A methionine lay at the heart of this helical site, its greasy side chain among lysines, acidic residues and a tyrosine. The target was the mRNA interferase HigB from Endozoicomonas, and the binder was a nanobody. All structures and binding effects described here came from computation, and none was measured in a laboratory.

Target sequence: MHIIAKKKFVEATQKHPRYADAIMETYQVLSKGSFTDTHVLQRIFKSLERFRYDKDAYIIDISGNHMRLIGIFYFKSQKVFIKHIVDHKEYDQIIKRCRKGGKL

Starting nanobody: EVQLVESGGGLVQPGGSLRLSCAASDYTSSIVLRGWYRQAPGKGREFVAAIFDDGSTYYADSVKGRFTISRDNSKNTVYLQMNSLRAEDTAVYYCAAYVWGPYKGWYWGQGTQVTVSS

Residues are numbered sequentially along each chain, not by an antibody scheme. That central methionine was the target's Met24, touched by the nanobody's Leu33, Tyr98 and Trp106. Every mutation was made in the nanobody, and each candidate was compared with the working design, the best one up to that point.

## Candidate 1: CDR1 and CDR3

In Ser30→Asp + Val32→Phe + Trp100→Phe, the serine had no regular target contact, the valine lay against the target's Tyr27 and Gln28, and the tryptophan covered Glu25, Gln28 and Val29. Predicted affinity decreased sharply. No reliable binding arrangement emerged. Crowding at 32 or lost surface at 100 could have been responsible, but the mutations were not separated.

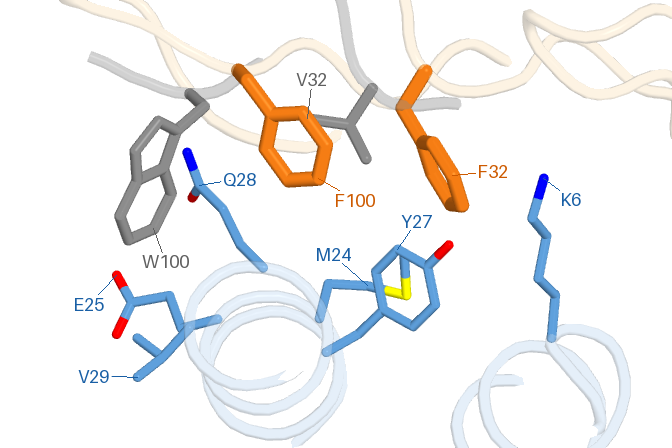
Trp100→Phe and Val32→Phe near the target's Glu25, Tyr27, Gln28 and Val29, with old side chains gray, new ones orange and target residues blue. Dashes in these pictures mark polar contacts in a single prediction; the text counts only contacts that most of the models share.

## Candidate 2: position 59

Tyr59→Asp replaced a CDR2 residue that made no lasting contact with HigB. The candidate ranked about the same, and the mutation was not kept. The aspartate found no partner either, which probably explained the indifference.

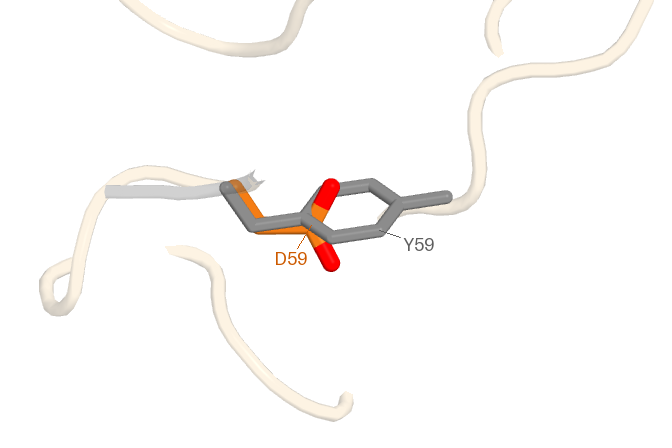
Tyr59→Asp, with no target residue close enough to be drawn.

## Candidate 3: all three loops

Leu33→Lys + Phe52→Ile + Trp106→Ile altered three hydrophobic residues. Leu33 touched the target's Met24, and Phe52 met Lys6, Val10 and Tyr27. Trp106 spanned Thr13, Ala20, Asp21 and Met24 and hydrogen-bonded to the Ala20 backbone.

The combination was predicted to destabilize the complex severely, leaving the nanobody's placement uncertain. Removing two aromatic rings while putting a charge beside methionine plausibly undermined the nonpolar core, though no single mutation could be blamed.

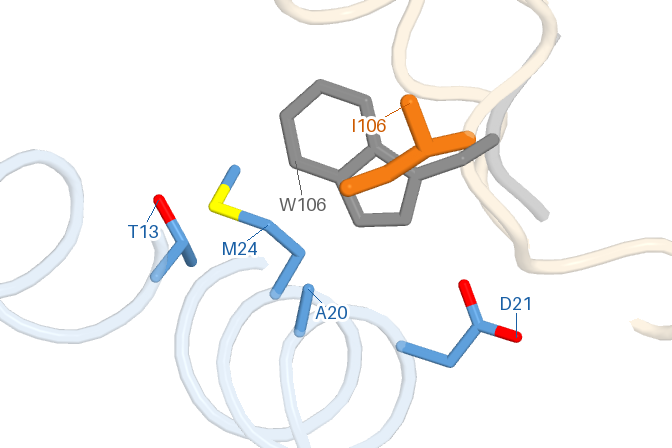
Trp106→Ile laid onto the earlier design's pose, beside the target's Thr13, Ala20, Asp21 and Met24.

## Candidate 4: CDR2

Phe52→Tyr + Asp53→Leu + Tyr58→Phe changed the ring beside the target's Lys6, Val10 and Tyr27, the salt-bridge partner of Lys32, and the ring resting on Lys6 and Lys7. This candidate ranked far worse and could not be positioned with confidence. Leucine cannot form a salt bridge, and an added hydroxyl at 52 might have fitted poorly; their separate effects remained unknown.

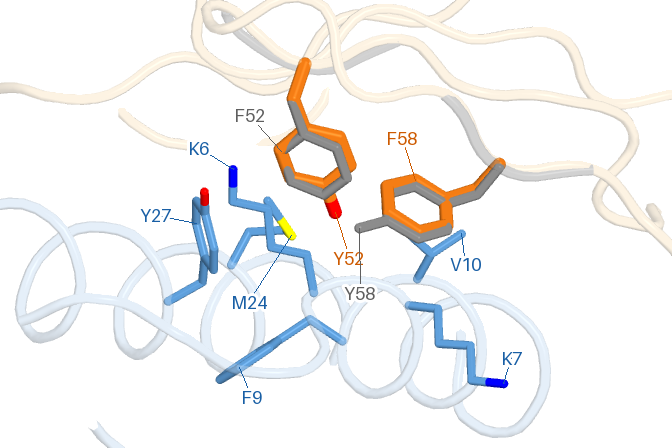
Phe52→Tyr and Tyr58→Phe laid onto the earlier design's pose, near the target's Lys6, Lys7, Val10 and Tyr27.

## Candidate 5: glutamine at 98

Tyr98→Gln removed a CDR3 ring that lay against the target's Met24 and hydrogen-bonded to the Glu25 backbone. A large decrease in predicted affinity followed, with no dependable model of the complex. Glutamine can form hydrogen bonds, but it presumably lacked the broad face needed to cover the methionine.

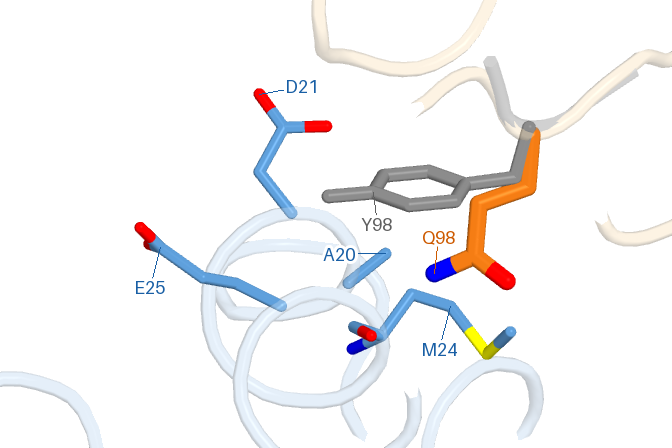
Tyr98→Gln laid onto the earlier design's pose, near the target's Ala20, Asp21, Met24 and Glu25.

## Candidate 6: position 100

Trp100→Gln replaced the indole covering the target's Glu25, Gln28 and Val29. It was predicted to destabilize the complex greatly, and the binding mode became unclear. The phenylalanine of candidate 1 had also been smaller, but this mutation stood alone, suggesting that tryptophan's wide surface mattered even over partly polar neighbors.

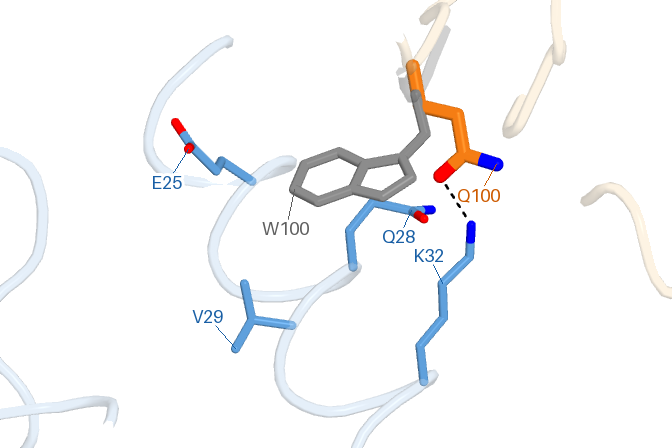
Trp100→Gln beside the target's Glu25, Gln28, Val29 and Lys32.

## Candidate 7: positions 30, 102 and 103

Ser30→Asn + Pro102→Ala + Tyr103→Lys involved loop residues with no persistent target contacts. The result ranked far worse and yielded no trustworthy placement. Direct contacts did not explain this. Proline restricts the backbone, so a change in CDR3 shape was one possibility.

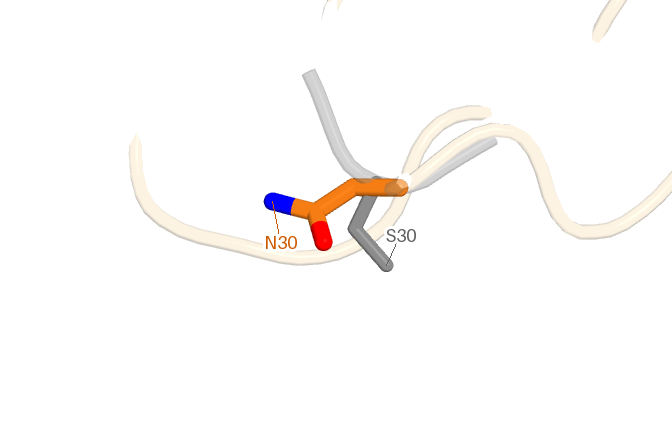
Ser30→Asn, with no target residue near enough to appear.

## Candidate 8: histidine at 98

Tyr98→His put a different ring at the position touching the target's Met24 and the Glu25 backbone. Predicted affinity decreased steeply, and no convincing arrangement was found. Aromatic character alone seemed insufficient: histidine, shorter and more polar than tyrosine, probably covered the methionine poorly.

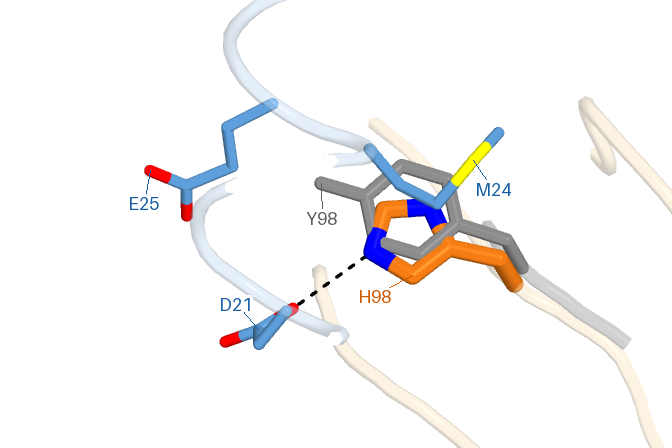
Tyr98→His next to the target's Asp21, Met24 and Glu25.

## Candidate 9: position 105

Gly105→Ala added a methyl group to a CDR3 residue that only grazed the target's Asp21. The prediction was a strongly destabilized complex of uncertain geometry. So faint a contact hardly accounted for this. Glycine may have allowed a backbone turn or close approach that alanine could not.

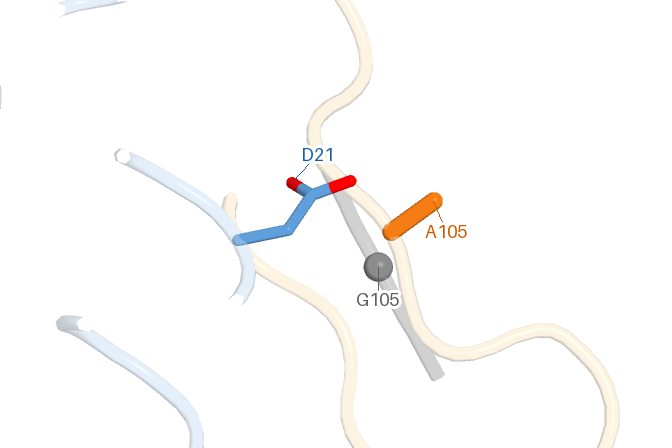
Gly105→Ala near the target's Asp21.

## Candidate 10: glutamate at 58

Tyr58→Glu placed an acid where the ring had rested on the target's Lys6 and Lys7. The candidate ranked much worse, without a well-defined bound position. Lysine has a long hydrocarbon stem as well as a charged tip, and this position may have needed nonpolar contact with the stem more than an opposite charge.

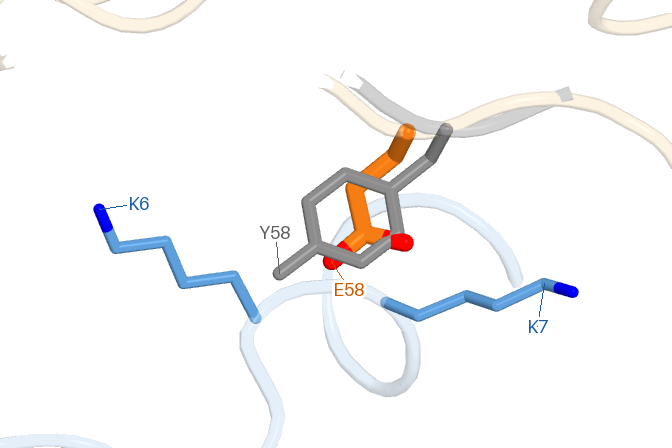
Tyr58→Glu beside the target's Lys6 and Lys7.

## Candidate 11: tryptophan at 98

Tyr98→Trp exchanged the ring touching the target's Met24 and hydrogen-bonding to the Glu25 backbone. Predicted affinity increased, and this became the working design.

Trp98 lay across Met24, Glu25 and Gln28 and formed a hydrogen bond to Asp21 in place of the old one. The nanobody's Lys104 added close contact to its salt bridge with Glu25, while Val32 lost touch with Gln28. The indole probably suited this spot by pairing a broad surface with a hydrogen-bond donor, a combination that smaller glutamine and histidine could not match.

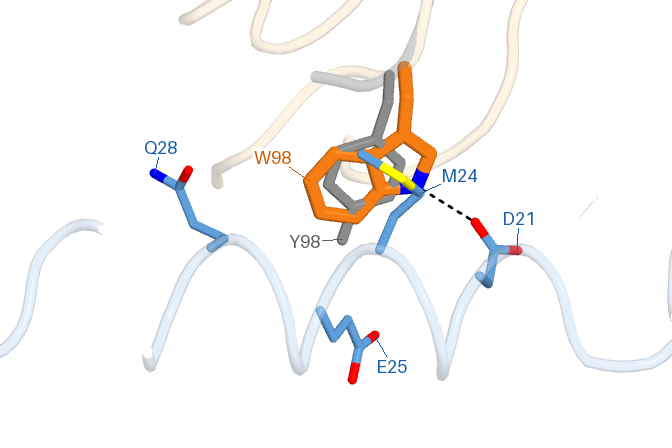
Tyr98→Trp among the target's Asp21, Met24, Glu25 and Gln28.

## Candidate 12: valine at 58

Tyr58→Val shortened a side chain that, in the working design, rested on the target's Lys7. The mutation was predicted to stabilize the complex and was carried forward with Trp98.

Valine kept the Lys7 contact. The nanobody's Tyr59 gained a backbone hydrogen bond to Lys7, and framework Asp61 formed a salt bridge with it. Phe47 traded its packing against the target's Gln14 for a backbone hydrogen bond. A compact nonpolar residue apparently let the neighbors settle closer without introducing a charge, as glutamate had.

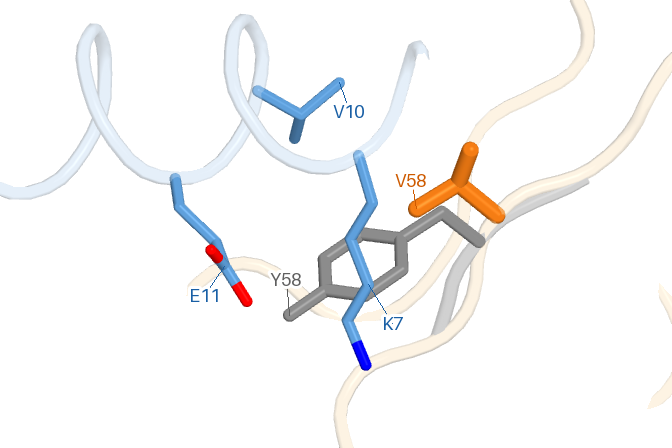
Tyr58→Val near the target's Lys7, Val10 and Glu11.

## Candidate 13: position 56

Ser56→Lys replaced a CDR2 residue that was hydrogen-bonded to the target's Lys6. Predicted affinity decreased substantially.

The new lysine merely brushed the target's His2 and Lys6. Hydrogen bonds from the nanobody's Phe47 to Gln14, Tyr59 to Lys7 and Trp98 to Asp21 also disappeared, although Phe47 again leaned on Gln14. A long cation beside Lys6 was probably repelled, shifting the wider interface.

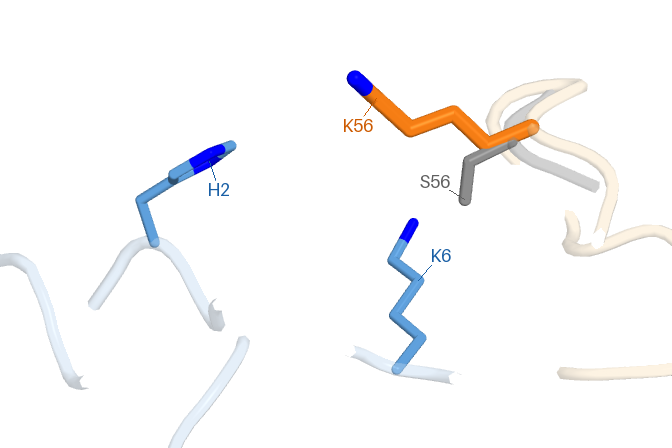
Ser56→Lys beside the target's His2 and Lys6.

## Candidate 14: tyrosine at 98

Trp98→Tyr restored the original residue where the indole touched the target's Met24, Glu25 and Gln28 and bonded to Asp21. It ranked worse, so tryptophan stayed. Tyrosine retained only the Met24 contact, and a regained hydrogen bond from the nanobody's Trp106 to the Ala20 backbone evidently did not compensate. The indole's advantage thus held with Val58 present too.

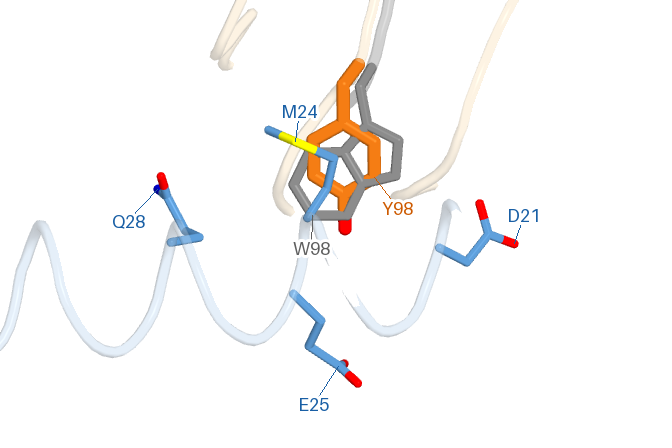
Trp98→Tyr near the target's Asp21, Met24, Glu25 and Gln28.

## Candidate 15: phenylalanine at 58

Val58→Phe enlarged the residue resting on the target's Lys7. It was predicted to destabilize the complex and was dropped.

The ring reached Lys7, Val10 and Glu11, but the backbone hydrogen bonds of the nanobody's Phe47 and Tyr59 were lost, as was the Asp61 salt bridge. Like tyrosine, phenylalanine seemed to hold these neighbors away. One side chain can gain contacts at the expense of the interface around it.

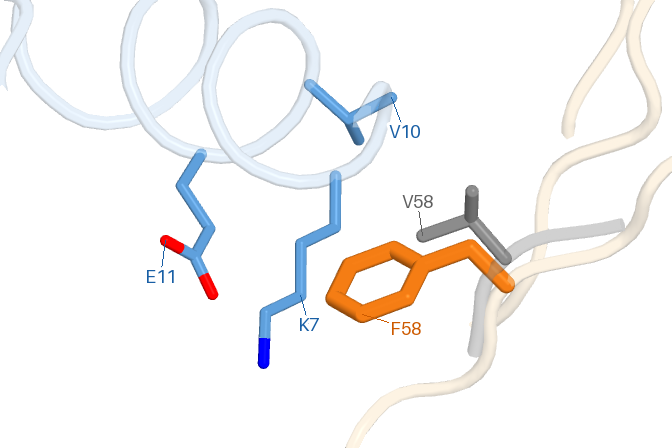
Val58→Phe against the target's Lys7, Val10 and Glu11.

## Candidate 16: CDR2 and CDR3

In Tyr59→Asp + Gly101→Ser + Lys104→Arg, the tyrosine had a backbone hydrogen bond to the target's Lys7, the glycine had no regular contact, and the lysine lay against Glu25 in a salt bridge. Predicted affinity increased, and all three mutations were kept.

Asp59 and Arg104 preserved their predecessors' interactions, and Ser101 remained without a partner. Contact with the target's Gln28 passed from Trp98 to Val32. These similar contacts did not explain the gain. Arginine might have paired better with glutamate, but no mutation could be credited individually, and Tyr59→Asp alone had been neutral in the starting design.

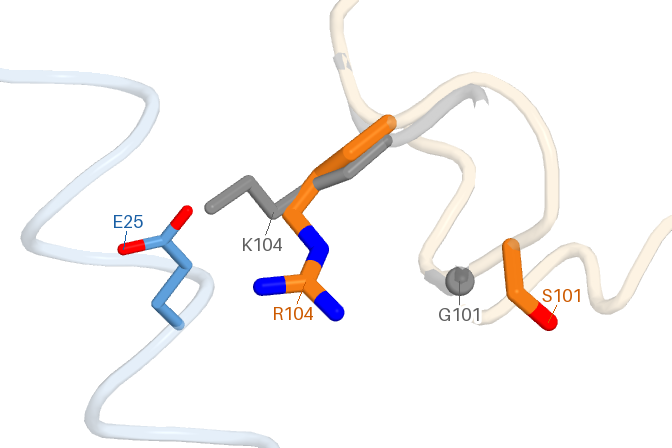
Lys104→Arg and Gly101→Ser, with the target's Glu25.

## What the target wants

Candidate 16 was the best overall. It carried Tyr58→Val + Tyr59→Asp + Trp98 in place of tyrosine + Gly101→Ser + Lys104→Arg, ranked far better than the start, and had a confidently predicted interface.

Final nanobody: EVQLVESGGGLVQPGGSLRLSCAASDYTSSIVLRGWYRQAPGKGREFVAAIFDDGSTVDADSVKGRFTISRDNSKNTVYLQMNSLRAEDTAVYYCAAWVWSPYRGWYWGQGTQVTVSS

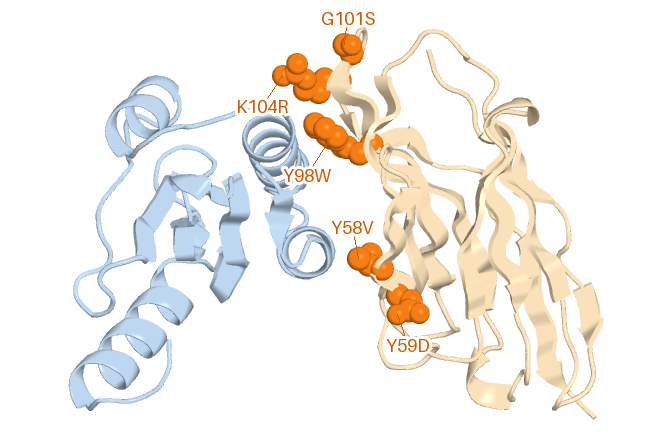
The whole final complex, with the target pale blue, the binder pale orange and side chains that differ from the start as orange spheres.

The predictions favored broad aromatic cover along the helix bearing the target's Met24: tryptophan at nanobody position 98, hydrogen-bonded to Asp21, and at 100, over Glu25 and Gln28. Val32, Leu33, Phe52 and Trp106 completed the nonpolar contacts, though they were only ever mutated in groups.

Around this core, the favored design matched charges, with the nanobody's Asp53 at Lys32, Asp54 at Lys6, Asp61 at Lys7 and Arg104 at Glu25. It also kept small residues in three places: hydrogen-bonding serine at 56, nonpolar valine at 58 and glycine at 105. The predictions argued against smaller polar residues at 98 or 100, lysine at 56, an acid or bulky ring at 58, and even a methyl group at 105.